The target is a UPF0033 domain-containing protein from Pseudomonadota: MGLFGGKKQTATPATASQVALDDGRSVNVDEWVDCLGDSCPRPQLMTKKALGKAASGQIVGVKIDNPTSYEAVLAMLPELGGTLLGSPKGERGWQVVIRRN

The starting nanobody, numbered sequentially along its chain: QVQLQESGGGLVQAGGSLRLSCAASGRSIILYVMGWYRQAPGKERELVATIRIAGKTKYADSVRGRFTIARDNAKNTVYLQMNSLNPEDTAVYYCNAKSLGGIDPESKDYWGQGTQVTVSS

In silico complex, binder last:
Amino acid sequence: MGLFGGKKQTATPATASQVALDDGRSVNVDEWVDCLGDSCPRPQLMTKKALGKAASGQIVGVKIDNPTSYEAVLAMLPELGGTLLGSPKGERGWQVVIRRN
Amino acid sequence: QVQLQESGGGLVQAGGSLRLSCAASGRSIILYVMGWYRQAPGKERELVATIRIAGKTKYADSVRGRFTIARDNAKNTVYLQMNSLNPEDTAVYYCNAKSLGGIDPESKDYWGQGTQVTVSS
Repeated sequence: MGLFGGKKQTATPATASQVALDDGRSVNVDEWVDCLGDSCPRPQLMTKKALGKAASGQIVGVKIDNPTSYEAVLAMLPELGGTLLGSPKGERGWQVVIRRN
Repeated sequence: QVQLQESGGGLVQAGGSLRLSCAASGRSIILYVMGWYRQAPGKERELVATIRIAGKTKYADSVRGRFTIARDNAKNTVYLQMNSLNPEDTAVYYCNAKSLGGIDPESKDYWGQGTQVTVSS
């Protein structure tokens, strides 16, 4: 008997890459960018970098807890070629979920 | 293009409460600073409350402590809870959406058509 471990039997938590959006959709994030604890301009720079290397259609998630940086990142998305899918709250701050155009 | 539609206005006695709603369509309000303004007859339109994208609020001194602005991005709606109303609050109340920076180069502000609030003594 495999110790409960033969197969994933029980309800598992959502995967670390999966995020529930405020509108009820769930999306899988292809790359996470951790900007918790950061101030401007690092969240903007890291978001630009991640979107620049992502392929069209890929999903980038950015974790931000600074309100000024959060608003700045949202404002940059059209210029960076990203479409905001949502920004649900995380354990701290926001999880900004972006589709690369 | 964001279309804004206010509701919840009406006649209320002094000391009463009303909750205004502003339903948005066309685009998600998540990218907009949302606000409530009001205009009484013969007066200029004045700011009542704003709520930023990250949730920080600002209130006119005349309504601080009595009014509360809230946003519900999932319902694409902004609310104004108005408590302890007095006759000086009588006005047409307008919802406003303002984008950050130059995100929407065709328009800086979007306005609803307004909802009447009348507070009787």

All structures here are computed, so every effect on binding is a prediction rather than a measurement.

The first design puts valine in place of the nanobody's Leu31, which touches target Leu74, and asparagine in place of Leu100, which rests on target Glu71 and Ala75. The pair is predicted to be damaging, so the starting nanobody remains our reference. No reliable binding pose emerges, perhaps because both mutations remove hydrophobic surface.

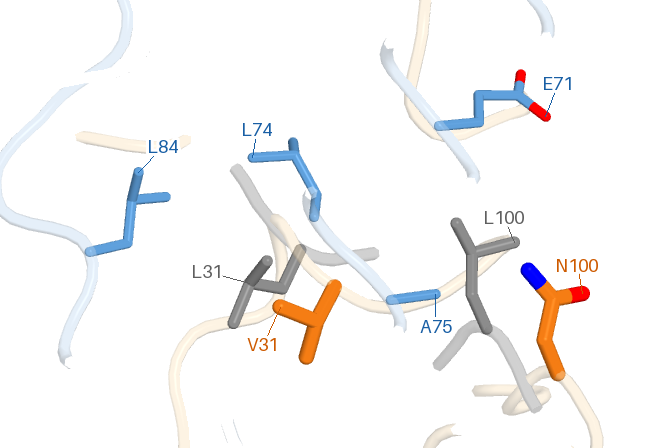
Valine 31 and asparagine 100 with target Glu71, Leu74 and Ala75; old side chains are gray, new ones orange and target residues blue. Each close-up shows one of several predicted models, with close polar atoms joined by dashes; the description keeps to bonds found in a majority of the models.

Next comes serine in place of Arg52, a CDR2 residue that forms a salt bridge with target Glu71. This is expected to reduce affinity. The binding mode becomes uncertain, probably because serine has neither arginine's reach nor its charge.

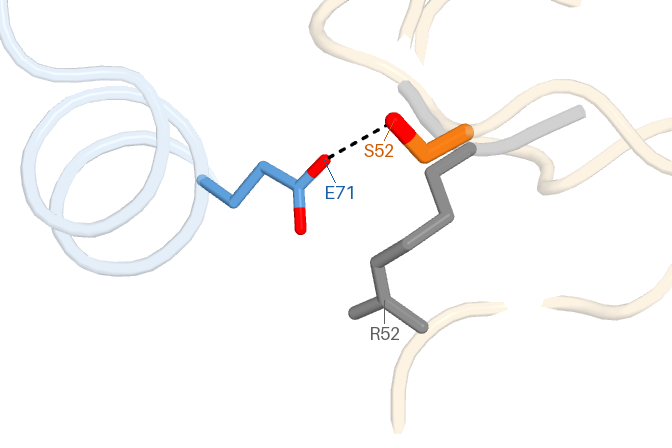
Serine replacing Arg52, with target Glu71.

Threonine in place of Ile30 is paired with histidine in place of Ile53. The former isoleucine touches target Leu84, the latter target Tyr70 and Glu71. The combination is predicted to be neutral, and the reference stands. Thr30 hydrogen-bonds to target Asp22, while His53 keeps the old contacts, reaches target Leu74 and adds a hydrogen bond to Glu71. These gains may simply offset the lost Leu84 packing.

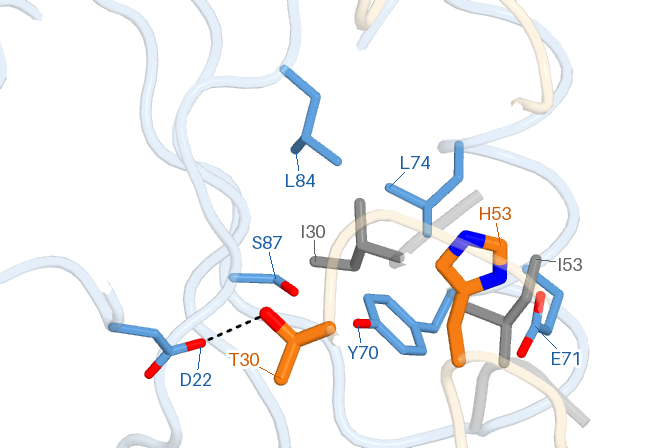
Threonine 30 and histidine 53, with target Asp22, Tyr70, Glu71, Leu74 and Leu84.

Phenylalanine now goes in place of both Ile53 and Ala54. Each contacts target Tyr70 and Glu71, and the alanine also meets target Pro67 and Trp94. The change is predicted to be deleterious. No convincing complex forms, suggesting that one or both rings crowd the site.

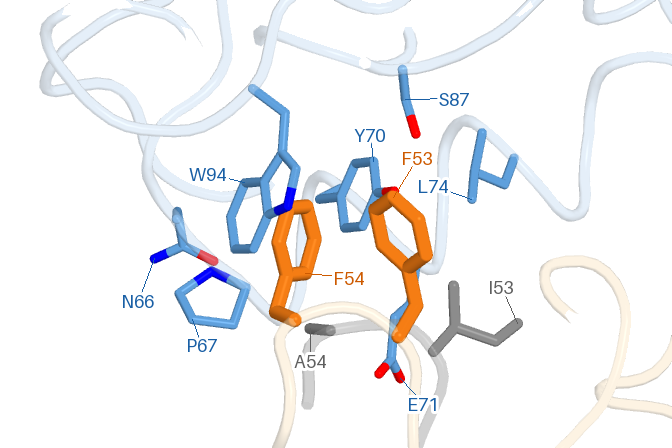
Phenylalanines 53 and 54 overlaid on the reference pose, with target Pro67, Tyr70, Glu71 and Trp94.

Asparagine in place of Arg52 revisits the salt bridge to target Glu71. Affinity is expected to fall. As with serine, the nanobody finds no clear position, so a neutral polar group seems a poor substitute for arginine.

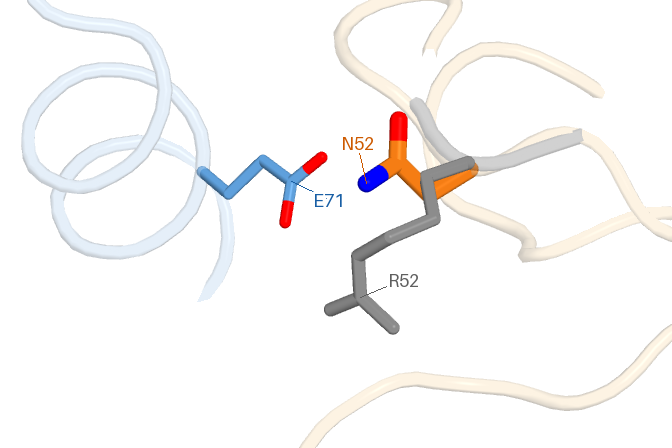
Asparagine 52 overlaid on the reference pose, with target Glu71.

In CDR1, asparagine goes in place of Ile30, which lies against target Leu84. The mutation is predicted to be tolerated, leaving the reference unchanged. Asn30 only grazes target Asp22, which suggests that the isoleucine's packing is dispensable.

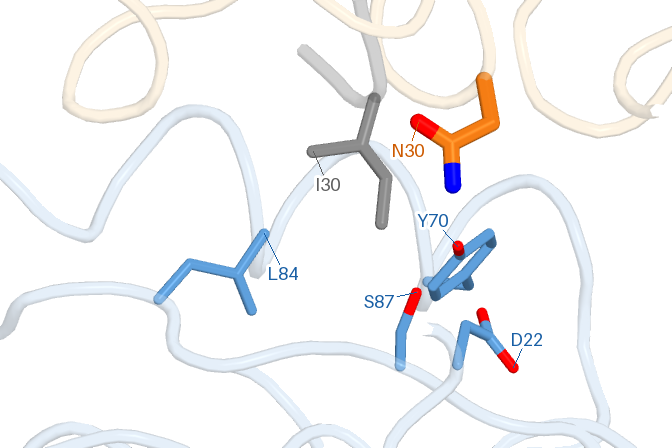
Asparagine replacing Ile30, with target Asp22 and Leu84.

Arginine in place of Leu100 alters the CDR3 contact with target Glu71 and Ala75. It is predicted to be damaging, and no dependable pose results. Despite the nearby glutamate, this stretch of helix may prefer a nonpolar partner.

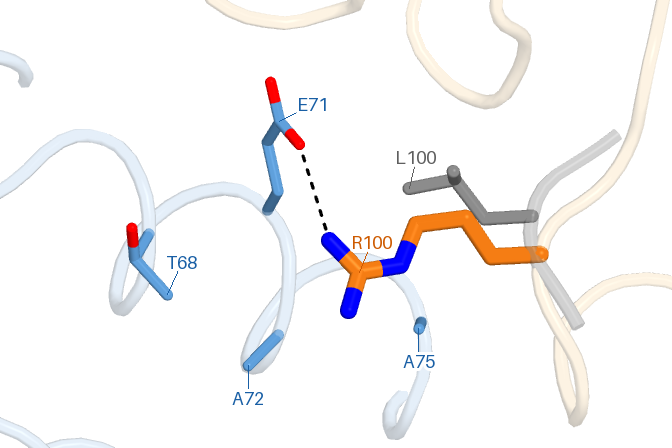
Arginine replacing Leu100, with target Glu71 and Ala75.

Another design combines leucine in place of Ile30, beside target Leu84, with histidine in place of Ala54, which touches target Pro67, Tyr70, Glu71 and Trp94. This is expected to enhance affinity greatly, and it becomes the reference.

The nanobody shifts. Leu30 makes a backbone hydrogen bond to target Tyr70, and His54 lies against target Pro67, Thr68 and Glu71, keeping the backbone bond to that glutamate. The nanobody's Arg27 gains a salt bridge to target Asp22 and touches Asp23, though it also nears the target's like-charged Arg25. The new seating may explain the gain, but neither mutation can be credited alone.

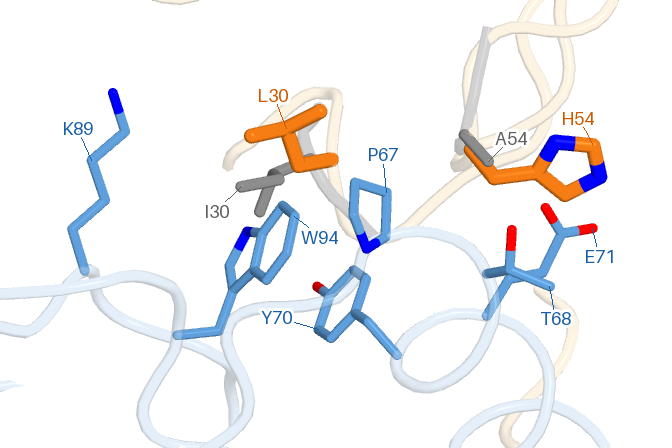
Leucine 30 and histidine 54, with the old binder overlaid on the new pose and target Pro67, Thr68, Tyr70 and Glu71.

Valine goes in place of Ile103, which now touches target Leu84. The effect is predicted to be strongly deleterious. The pose is no longer well defined, hinting that this contact needs isoleucine's extra reach.

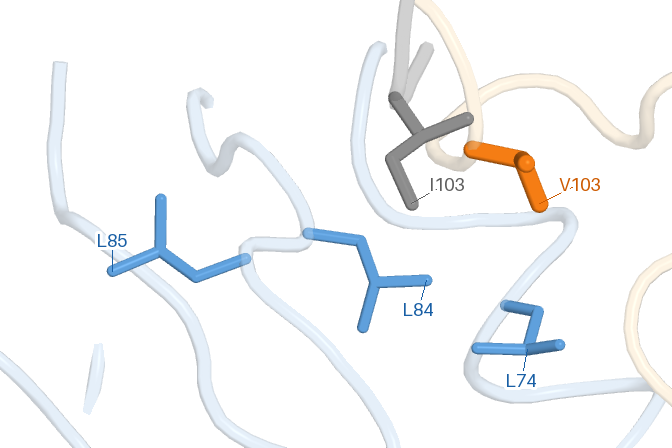
Valine replacing Ile103, with target Leu74 and Leu84.

Tyrosine in place of Leu100, next to target Glu71 and Ala75, comes with threonine in place of Ile103, next to target Leu84. Together they are expected to reduce affinity sharply. Tyr100 keeps its neighbors, adds target Leu74 and hydrogen-bonds to Glu71, but Thr103 makes no lasting contact, and the nanobody's Ser28 leaves target Asp22. Given the valine result, losing Ile103 is a plausible cause.

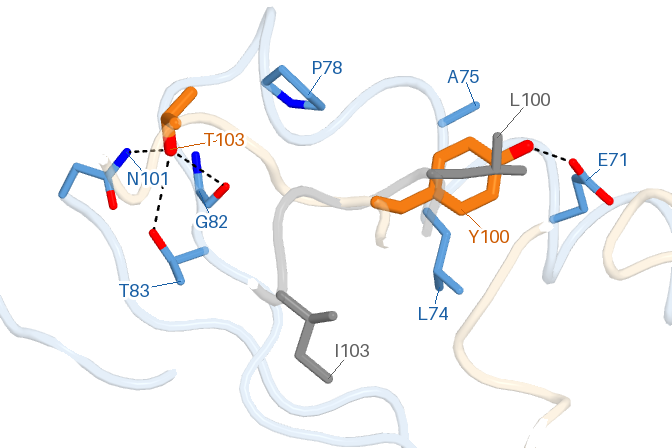
Tyrosine 100 and threonine 103, with target Glu71, Leu74 and Ala75.

Next is tyrosine in place of Leu31, which currently sits on target Leu84 and Gly86. This is predicted to be neutral and is not carried forward. Tyr31 retains that packing and hydrogen-bonds to target Asp22 and the backbone of Ser87, while the nanobody's Gly101 gains backbone bonds to target Leu74 and Leu84. Arg27 in CDR1 loses its contacts, however, so the changes may cancel.

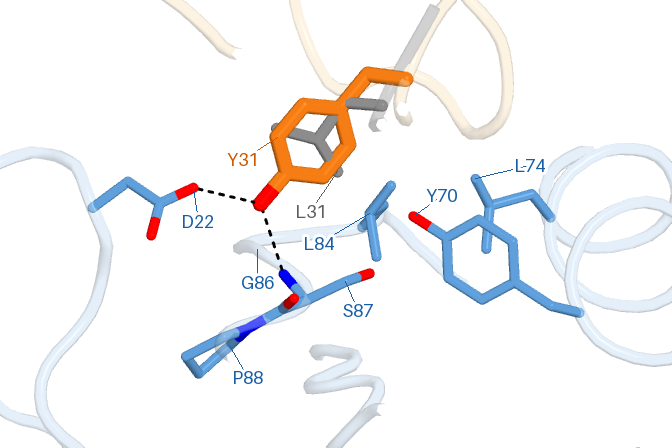
Tyrosine replacing Leu31, with target Asp22, Leu84, Gly86 and Ser87.

Methionine in place of His54 changes the residue facing target Pro67, Thr68 and Glu71. It is predicted to be highly damaging. No trustworthy pose remains, possibly because a flexible, nonpolar chain cannot mimic a compact polar ring.

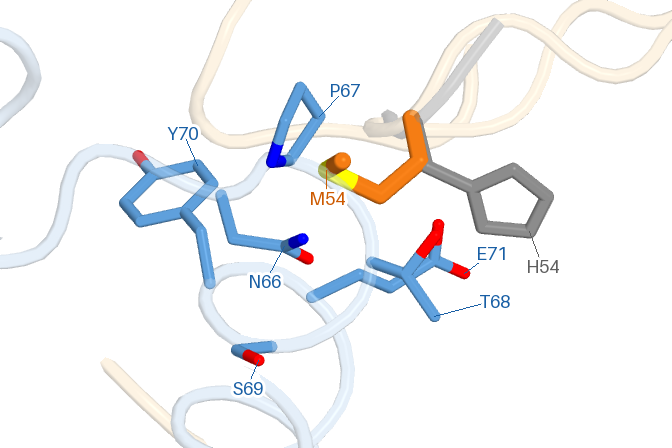
Methionine 54 overlaid on the reference pose, with target Pro67, Thr68 and Glu71.

Proline goes in place of Ile53, which contacts target Tyr70 and Glu71 and makes a backbone hydrogen bond to the latter. The mutation is predicted to be highly advantageous, and this design takes over as the reference.

Pro53 keeps only the packing against Glu71, but the nanobody moves again. Its Leu30 reaches target Leu84, Leu31 meets target Leu74 and His54 meets target Tyr70, while Arg27 leaves its charged neighbors. Proline restricts the backbone and may hold CDR2 in a shape that improves the surrounding fit.

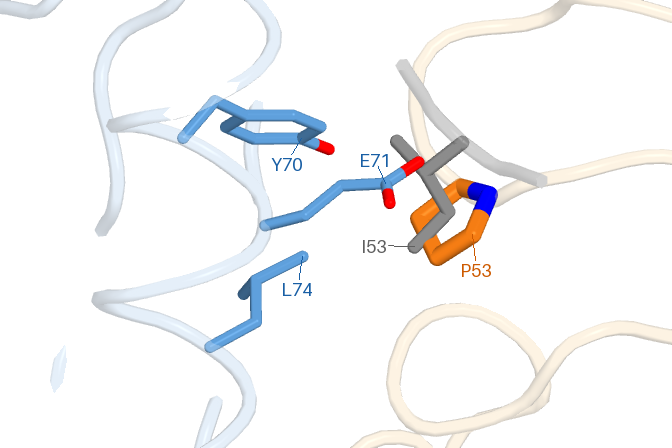
Proline replacing Ile53, with target Tyr70, Glu71 and Leu74.

Isoleucine in place of Leu31, which touches target Leu74 and Leu84, is combined with serine in place of Arg52, the partner of target Glu71. Affinity is expected to drop steeply, and the complex loses its clear arrangement. The missing salt bridge probably contributes, since serine alone was unfavorable earlier; the isoleucine's share is unknown.

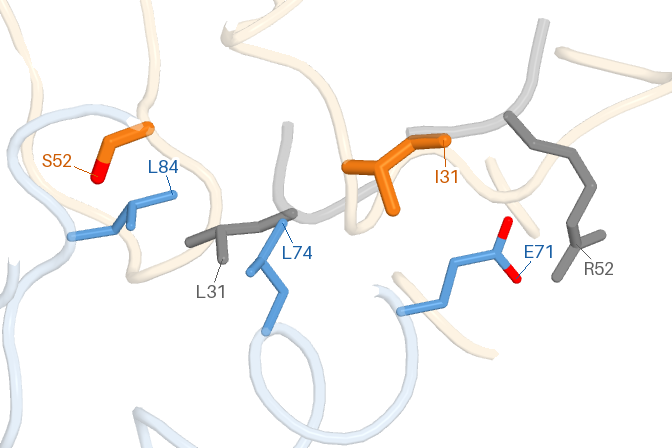
Isoleucine 31 and serine 52, with target Glu71, Leu74 and Leu84.

Tryptophan goes in place of His54, now nestled among target Pro67, Tyr70, Glu71 and Trp94 and hydrogen-bonded to the glutamate. This is predicted to be severely deleterious. The nanobody cannot be placed reliably, perhaps because the double ring is too bulky.

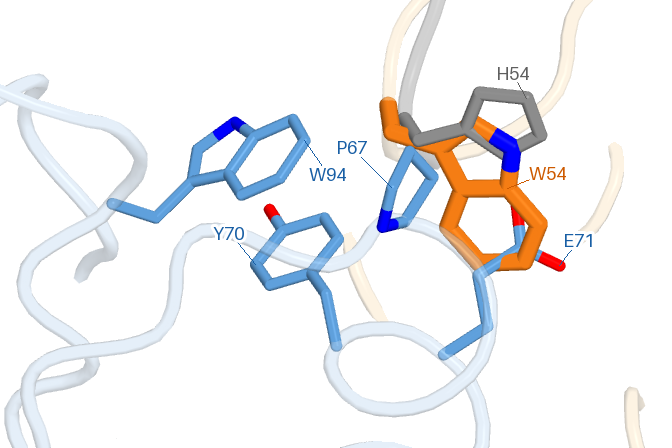
Tryptophan 54 overlaid on the reference pose, with target Pro67, Tyr70, Glu71 and Trp94.

Asparagine in place of Arg27, which now just brushes target Pro78, accompanies proline in place of Ser99, which has no stable target contact. The pair is predicted to be beneficial, and both mutations join the reference. Neither new residue engages the target consistently, but the nanobody's Leu100 gains contact with target Leu74. An indirect effect on loop shape is plausible, though the contacts do not reveal which mutation matters.

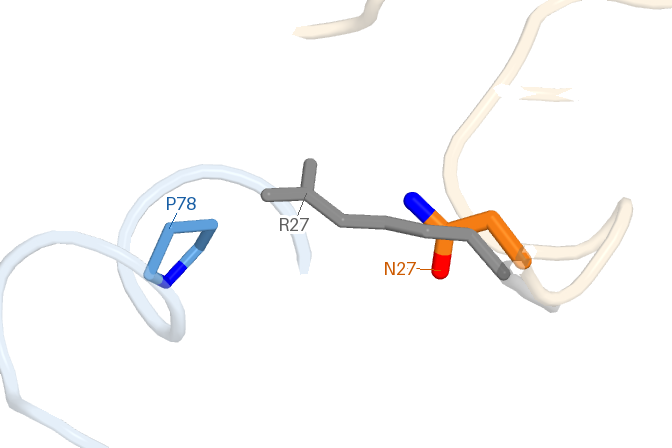
Asparagine replacing Arg27, with target Pro78.

Phenylalanine in place of His54 presents a different ring to target Pro67, Tyr70, Glu71 and Trp94. It is expected to reduce affinity greatly. No credible pose appears, suggesting that aromaticity cannot substitute for histidine's smaller size or polarity.

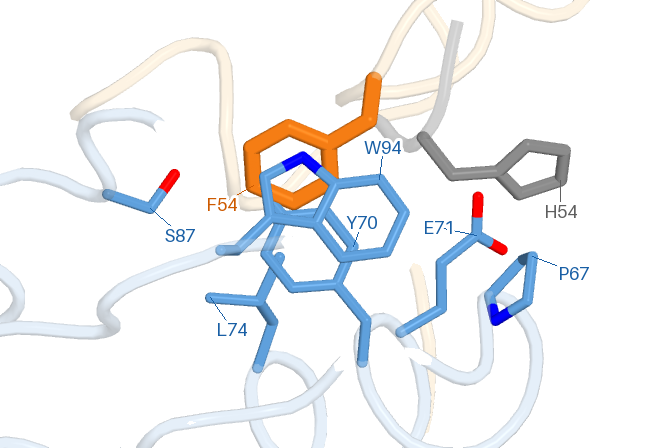
Phenylalanine 54 overlaid on the reference pose, with target Pro67, Tyr70, Glu71 and Trp94.

The best design carries Asn27, Leu30, Pro53, His54 and Pro99. It has a well-defined modeled interface and is predicted to bind far better than the start: QVQLQESGGGLVQAGGSLRLSCAASGNSILLYVMGWYRQAPGKERELVATIRPHGKTKYADSVRGRFTIARDNAKNTVYLQMNSLNPEDTAVYYCNAKPLGGIDPESKDYWGQGTQVTVSS

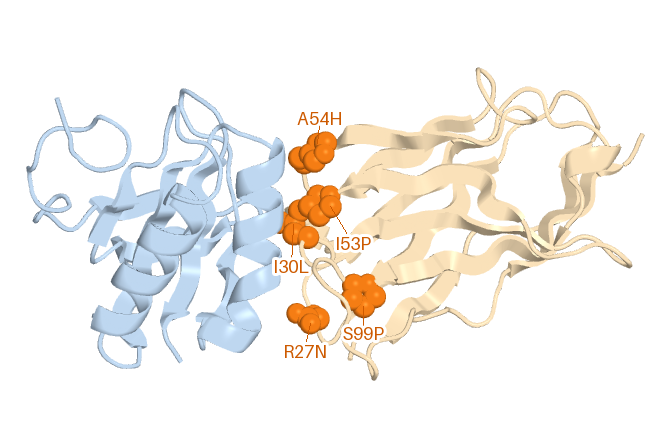
The final complex, with the target pale blue, the binder pale orange and mutated side chains as orange spheres.

For this target, the predictions favor a binder centered on the helix bearing Glu71. In CDR2, they favor Arg52 for the salt bridge, proline at 53, and histidine at 54 against target Pro67, Tyr70, Glu71 and Trp94. Nearby, binder leucines at 30, 31 and 100 cover the hydrophobic patch of target Leu74, Ala75 and Leu84, while framework Asn73 and Ala74 rest on target Asp22. Binder positions 30 and 31 show some latitude, and Asn27 and Pro99 are favored as a pair.

The predictions argue against short neutral residues at binder position 52, methionine, phenylalanine or tryptophan at 54, arginine at 100, and shortening Ile103. Extra hydrogen bonds do not by themselves ensure a predicted gain, so judge each mutation by what happens across the whole interface.